# Mutations in a minibinder against YjcQ protein

Target, YjcQ protein: MTKDADKMICCIYKEYLQRRKLGNSIAESSLFSSEYFKNDPVLSKWHPDDCTEIARELKKMGFLDIWVSGKFILTSEAITYMENRFKNGIVELTDFISKLIP

Starting binder: NIKELKKEIKRLALENIKLAKKMKMSGEEMINVAERAQVQADVGGDPKWLYEDPNDDDDGEDAVLRRKLLKEYTLNMVEFDKTFFQIQKEMAKQ

Modelled complex:
């Protein structure tokens, strides 16, 4: 996965988590409009052609399901990948904090 | 230097232990905030989404205080994650 693809999937996952925090269902939180890249504060600064190419990389990896309309779905494979990616960080932080308590 | 970074990360962690006790955070709430903070540290940008809820209009004194404490806790977690990454980066320069 390229650095740009890594950044893009992190941005998409951030939006997914934000929607979940607000009480939306998994399905509602996973569906993104064709205009998402233009509205994201990080990805909106990228050239649109680069967003298209990087999104295709994520589709090829199975992390995005991109529809003909330009809408896309963050796949369960991507969510599992992102959860595992942060799992070690959460465990390490929890362990570090617990060792600070007498 | 690494020594100063380790001192800062300990300060942030100890402050957050106090904040979590004041808020009576559940273990589940702490885990959720930790994941969101790590995502924010990776992505960058405006951290408001971590601690603001546009649907929450409770102006009660207790609610206002808890939102202030949650903001402090969450921003400390983001700074903790950034400082931890910096420590790893500095250690790799050896």
């Amino acid at each position: 996965m390229t650095k740009d693809a890594d950044k893009m999937i992190c941005c998409i996952y951030k939006e997914y988590l934000q929607r979940r925090k607000l009480g939306n269902s998994i399905a509602e939180s996973s569906l993104f409009s064709s205009e998402y890249f233009k509205n994201d504060p990080v990805l909106s600064k990228w050239h649109p052609d680069d967003c298209t190419e990087i999104a295709r990389e994520l589709k090829k990896m199975g992390f995005l399901d991109i529809w003909v309309s330009g809408k896309f779905i963050l796949t369960s494979e991507a969510i599992t990948y992102m959860e595992n990616r942060f799992k070690n960080g959460i465990v390490e932080l929890t362990d570090f904090i617990s060792k600070l308590i007498p | 230097n690494i020594k100063e970074l380790k001192k800062e990360i300990k300060r942030l962690a100890l402050e957050n232990i106090k904040l979590a006790k004041k808020m009576k955070m559940s273990g589940e709430e702490m885990i959720n905030v930790a994941e969101r903070a790590q995502v924010q540290a990776d992505v960058g940008g405006d951290p408001k989404w971590l601690y603001e809820d546009p649907n929450d209009d409770d102006d009660g004194e207790d609610a206002v205080l808890r939102r202030k404490l949650l903001k402090e806790y969450t921003l400390n977690m983001v700074e903790f994650d950034k400082t931890f990454f910096q420590i790893q980066k500095e250690m790799a320069k050896q």

All structures and outcomes here were computed, and none was measured.

## L50D and E52D

The starting binder served as the first parent. Its loop residues Leu50 and Glu52, which only grazed target Lys21, both became aspartate. Predicted binding fell sharply. The candidate could not be placed reliably on the target, and the faint original contacts did not explain the loss.

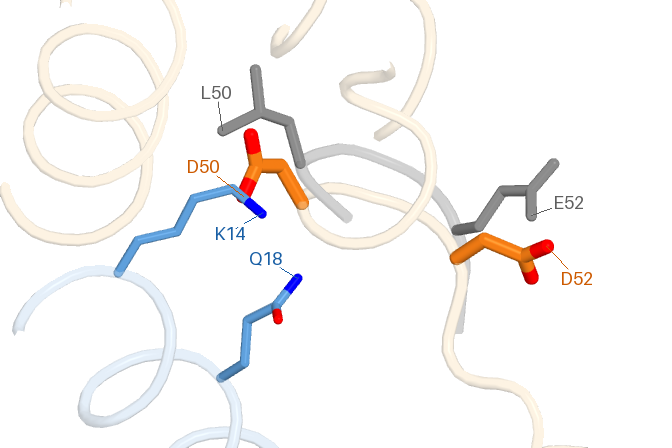
L50D and E52D are shown with target Lys14 and Gln18, with old side chains gray, new ones orange and target residues blue. Here and below, any dashes link polar atoms that lie close in one sampled model; some don't hold up in repeat predictions, and the text doesn't count them.

## D46V

Valine replaced the binder's loop residue Asp46, which lay just within reach of target Lys14. Predicted affinity dropped steeply, and no dependable complex emerged. Aspartate may have supported the loop's shape or complemented the lysine's charge.

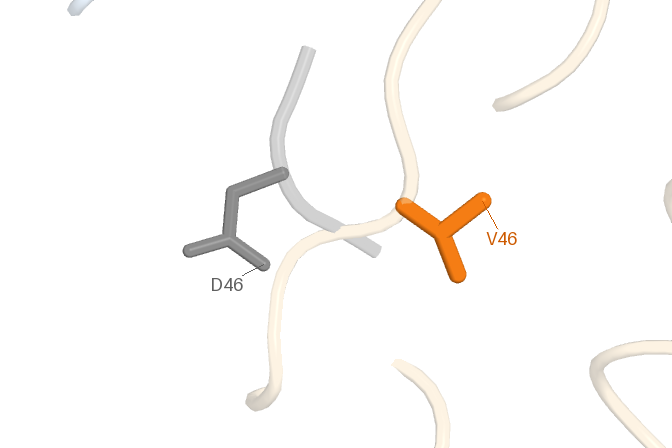
D46V is laid onto the parent's pose, with no target residue near enough to draw.

## I17M and W49K

Binder Ile17 in helix 1, which brushed target Ile101, became methionine. Loop residue Trp49, which lay against target Lys14, Leu17 and Gln18, became lysine. The candidate was predicted to bind far more loosely than the parent, and its placement was uncertain. Trading a broad aromatic ring for a positive charge beside target Lys14 was a plausible cause, although neither mutation was tested alone.

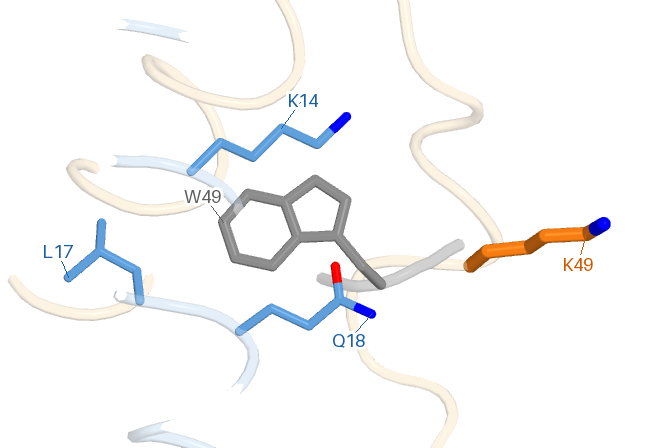
W49K is laid onto the parent's pose beside target Lys14, Leu17 and Gln18.

## Q40R and V43S

In binder helix 2, arginine replaced Gln40, which hydrogen-bonded to target Lys14. Serine replaced Val43, which packed against target Cys10, Cys11 and Lys14 and made a backbone hydrogen bond to Lys7. The pair was expected to weaken the complex greatly. No reliable arrangement was found; charge repulsion, lost nonpolar packing or both could have been responsible.

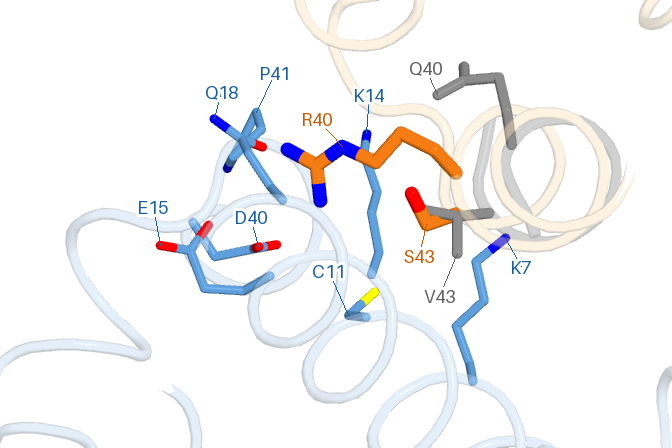
Q40R and V43S are laid onto the parent's pose near target Lys7, Cys11, Lys14 and Gln18.

## D42Y and V43Y

Tyrosines replaced binder Asp42, which formed a salt bridge with target Arg85, and Val43, which covered target Cys10, Cys11 and Lys14. Both original residues made backbone hydrogen bonds to target Lys7. The predicted outcome was a loss of affinity. The binding geometry was unresolved, but two large rings may have crowded this patch.

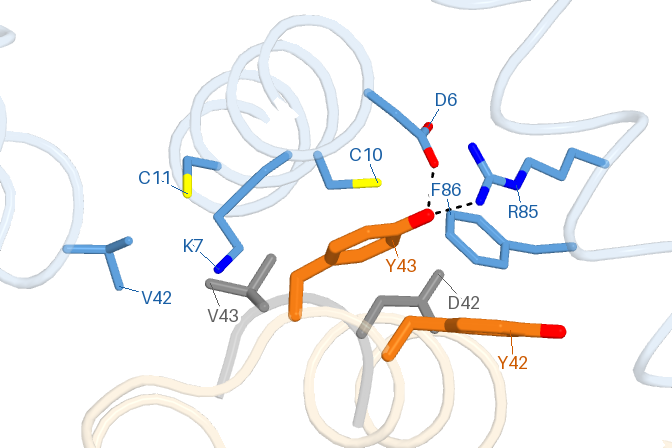
D42Y and V43Y appear with target Lys7, Cys10, Cys11, Arg85 and Phe86.

## Q38T

Threonine replaced Gln38 in binder helix 2, which rested on target Phe86 and Gly89 and hydrogen-bonded to the latter's backbone. Computed binding declined severely, leaving no trustworthy model of the complex. Threonine was probably too short to reach that backbone, and its branching near the main chain may have suited the helix poorly.

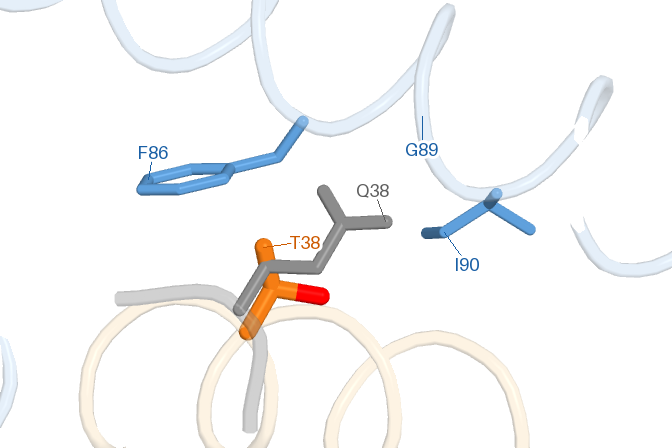
Q38T is shown with target Phe86, Gly89 and Ile90.

## E35V and Q38N

Valine replaced Glu35 in binder helix 2, which hydrogen-bonded to target Tyr13 and packed against it, Leu17 and Phe86. Binder Gln38, beside target Phe86 and Gly89, became asparagine. Predicted affinity was much lower, and the candidate had no convincing placement. Both mutations shortened side chains, suggesting that reach mattered at one or both positions.

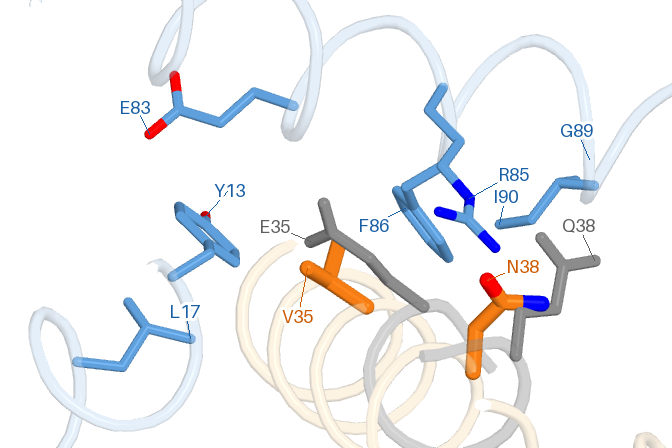
E35V and Q38N appear with target Tyr13, Leu17, Phe86 and Gly89.

## A13L and L50N

Ala13 in binder helix 1 became leucine, and loop residue Leu50 became asparagine. They had only skimmed target Ile97 and Lys21, respectively. Modelled binding was far looser than the parent's. Without a reliable complex, crowding by leucine could not be distinguished from a disturbance of the loop.

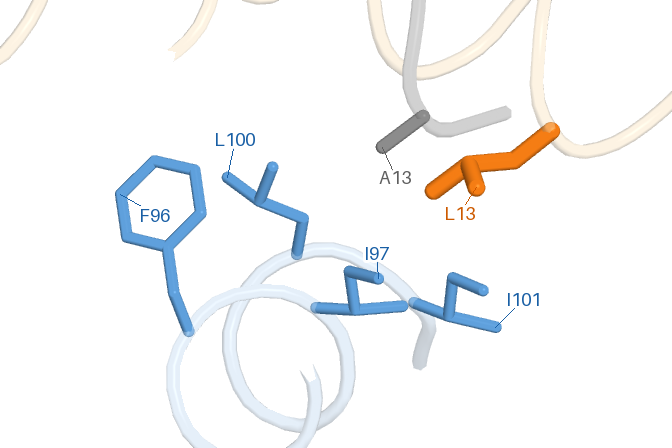
A13L is shown with target Phe96, Ile97, Leu100 and Ile101.

## I31Y

Tyrosine replaced Ile31 in binder helix 2, which made marginal contact with target Ile90. The mutation was expected to strengthen the complex greatly. Tyr31 packed against that isoleucine, as did binder Gln38, while binder Lys6 gained contact with target Phe96. The larger ring probably filled a gap over a hydrophobic surface. This candidate became the parent.

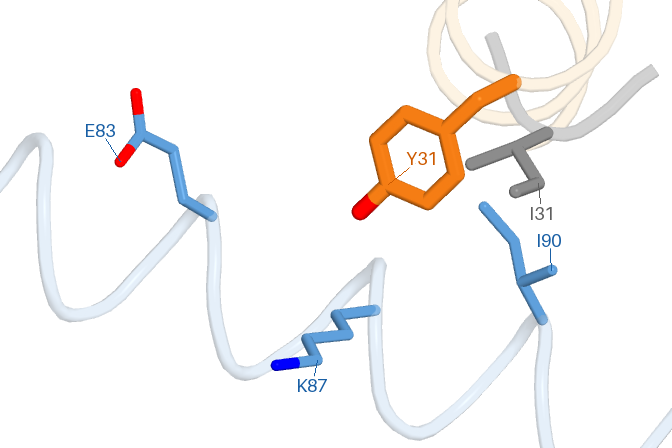
I31Y appears with target Glu83, Lys87 and Ile90.

## A13E and I87M

Binder Ala13, now resting on target Ile97, became glutamate. Ile87 in helix 3, which contacted target Phe96, became methionine. A large loss of affinity was predicted.

The binder shifted: its Glu13 met target Phe96 and its Tyr31 reached target Thr94, but Met87 had no lasting contact, and binder Lys6 and Ile9 lost their packing. A charge on this hydrophobic surface was a likely cause, though the methionine could also have contributed.

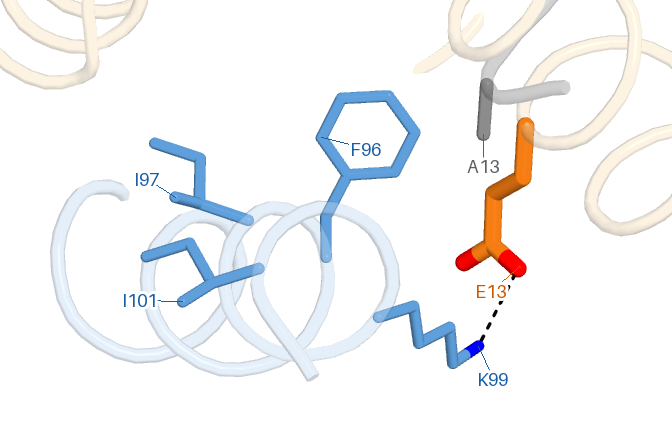
A13E is shown with target Phe96, Ile97, Lys99 and Ile101.

## D81F and Q88K

In binder helix 3, phenylalanine replaced Asp81, which scarcely reached target Leu93, and lysine replaced Gln88, which hydrogen-bonded to target Glu92. Predicted binding rose.

Phe81 packed against the leucine, while Lys88 lay along the glutamate and formed a salt bridge with it. Binder Gln38 moved its hydrogen bond from the backbone of target Gly89 to that of Phe86 and left target Ile90. Each new side chain matched its partner's chemistry, so either could have helped. Both joined I31Y in the new parent.

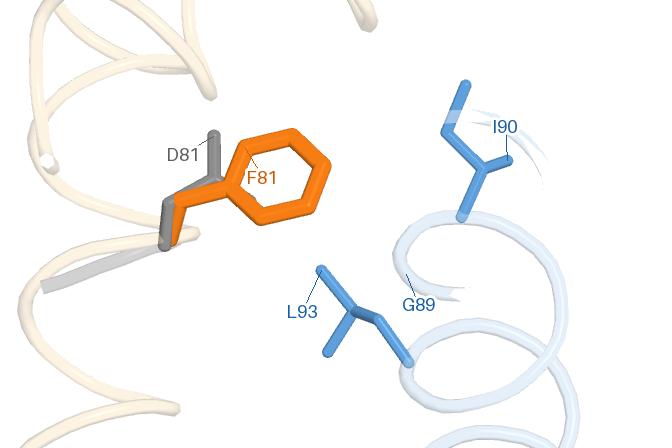
D81F appears with target Gly89, Ile90 and Leu93.

## F81V

The binder's Phe81, seated on target Leu93, became valine. Predicted affinity went down. Val81 hardly reached the leucine, and helix 1 lost contacts with target Phe96, Ile97 and Ile101, despite gains elsewhere. This single mutation suggested that position 81 needed size as well as hydrophobicity.

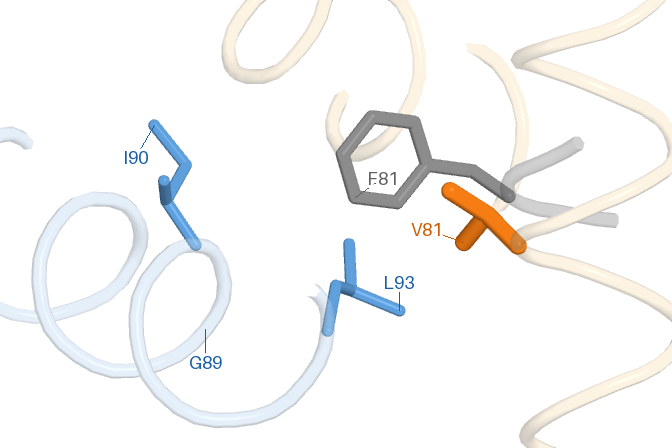
F81V is shown with target Gly89, Ile90 and Leu93.

## I9L and E35D

Leucine replaced Ile9 in binder helix 1, which contacted target Phe96 and Ile97. Aspartate replaced Glu35, the partner of target Tyr13, Leu17 and Phe86. The candidate was predicted to bind much less tightly than the parent.

Leu9 retained only target Phe96, while Asp35 lost the hydrogen bond to target Tyr13 and kept only glancing contacts. Although both mutations conserved chemistry, the altered branching or shorter reach probably spoiled the fit.

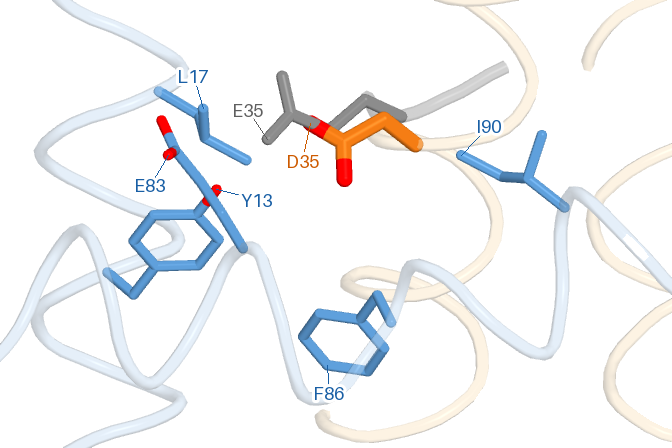
E35D appears with target Tyr13, Leu17, Phe86 and Ile90.

## E35F and F81S

Binder Glu35, hydrogen-bonded to target Tyr13, became phenylalanine, while Phe81, lying on target Leu93, became serine. The pair was expected to weaken the complex.

Phe35 kept the old packing and added target Glu83 and Ile90, but could not make the hydrogen bond. Ser81 had no persistent contact. In light of F81V, serine may have accounted for the loss, leaving the value of Phe35 unsettled.

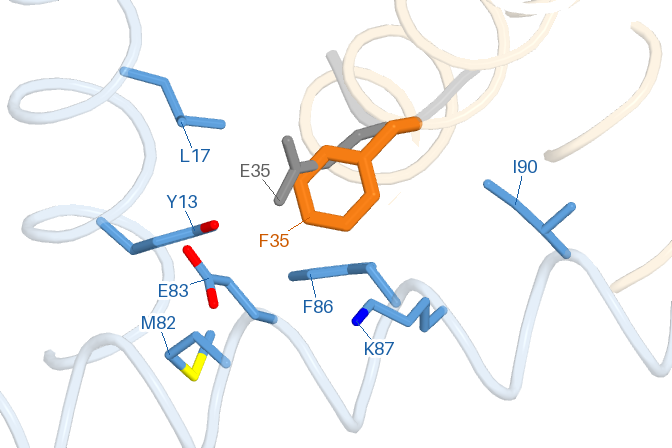
E35F is shown with target Tyr13, Leu17, Glu83, Phe86 and Ile90.

## Q40N

Asparagine replaced binder Gln40, which hydrogen-bonded to target Lys14. Essentially no change in affinity was predicted. Asn40 kept the bond, so the shorter amide apparently served about equally well. The parent was retained.

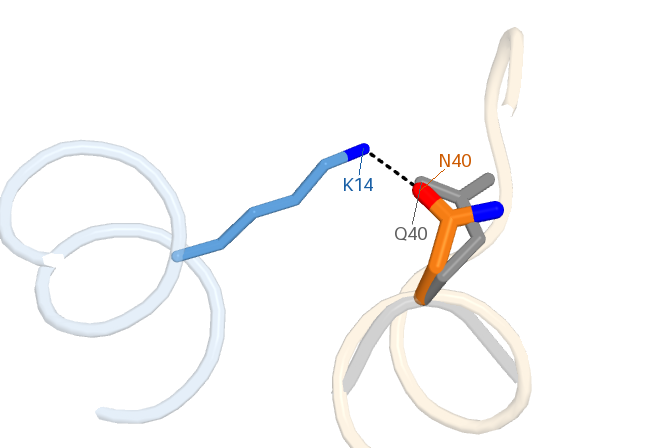
Q40N appears beside target Lys14.

## Q40K

Binder Gln40, the same partner of target Lys14, became lysine. Predicted binding fell steeply. Lys40 found no stable contact, and binder Val39 lost its packing against target Tyr13. Repulsion between the two lysines was a likely reason, consistent with the earlier candidate containing Q40R.

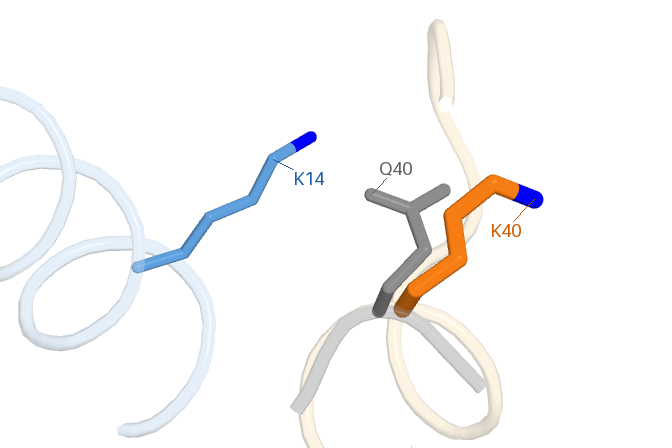
Q40K is shown beside target Lys14.

## D42I and L50I

Isoleucines replaced binder Asp42, salt-bridged to target Arg85, and Leu50, which grazed target Lys21. Predicted affinity went up.

Ile42 kept the backbone hydrogen bond to target Lys7 and exchanged the salt bridge for packing against target Cys10 and Phe86. Ile50 remained peripheral. Binder Trp49 gained a backbone hydrogen bond to target Lys21, while binder Gln40, Val43 and Gly44 lost contacts with target Lys14. Hydrophobic packing at position 42 seemed the likelier benefit, but the mutations were not separated. Both were kept.

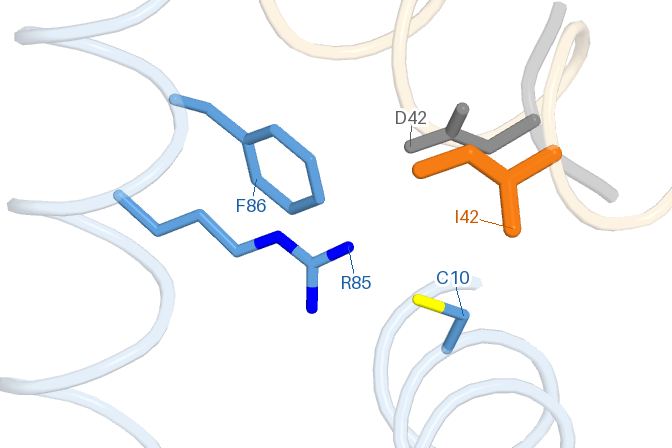
D42I appears with target Cys10, Arg85 and Phe86.

## I31Y, D42I, L50I, D81F and Q88K together

The best candidate carried these five mutations and was predicted to bind far more tightly than the starting binder, with a confidently modelled interface.

Final binder: NIKELKKEIKRLALENIKLAKKMKMSGEEMYNVAERAQVQAIVGGDPKWIYEDPNDDDDGEDAVLRRKLLKEYTLNMVEFFKTFFQIKKEMAKQ

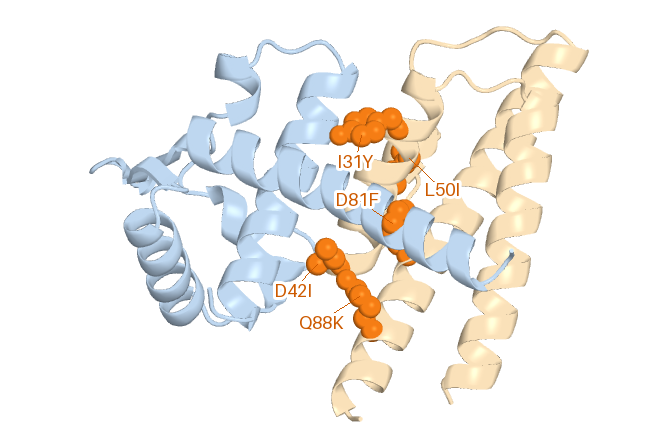
The final complex is shown with the target pale blue, the binder pale orange and the mutated side chains as orange spheres.

The predictions favored broad hydrophobic coverage of the target's helices: aromatic rings at binder positions 31 and 81 against target Ile90 and Leu93, and probably isoleucine at 42 against target Cys10 and Phe86. Binder Ile9, Ala13, Phe80, Phe84 and Ile87 covered the target surface around Leu93, Phe96 and Ile97, while binder Val39, Val43 and Trp49 lay along the target helix from Cys10 to Gln18.

Among polar binder residues, the predictions favored the reach of Glu35 toward target Tyr13 and of Gln38 toward the target backbone, a neutral amide at 40, and possibly Lys88 opposite target Glu92. They disfavored positive charge at 40, threonine at 38, and valine at 46 or 81. Paired mutations gave less direct warnings against enlarging Ala13, shortening Glu35, or replacing Val43 or Trp49.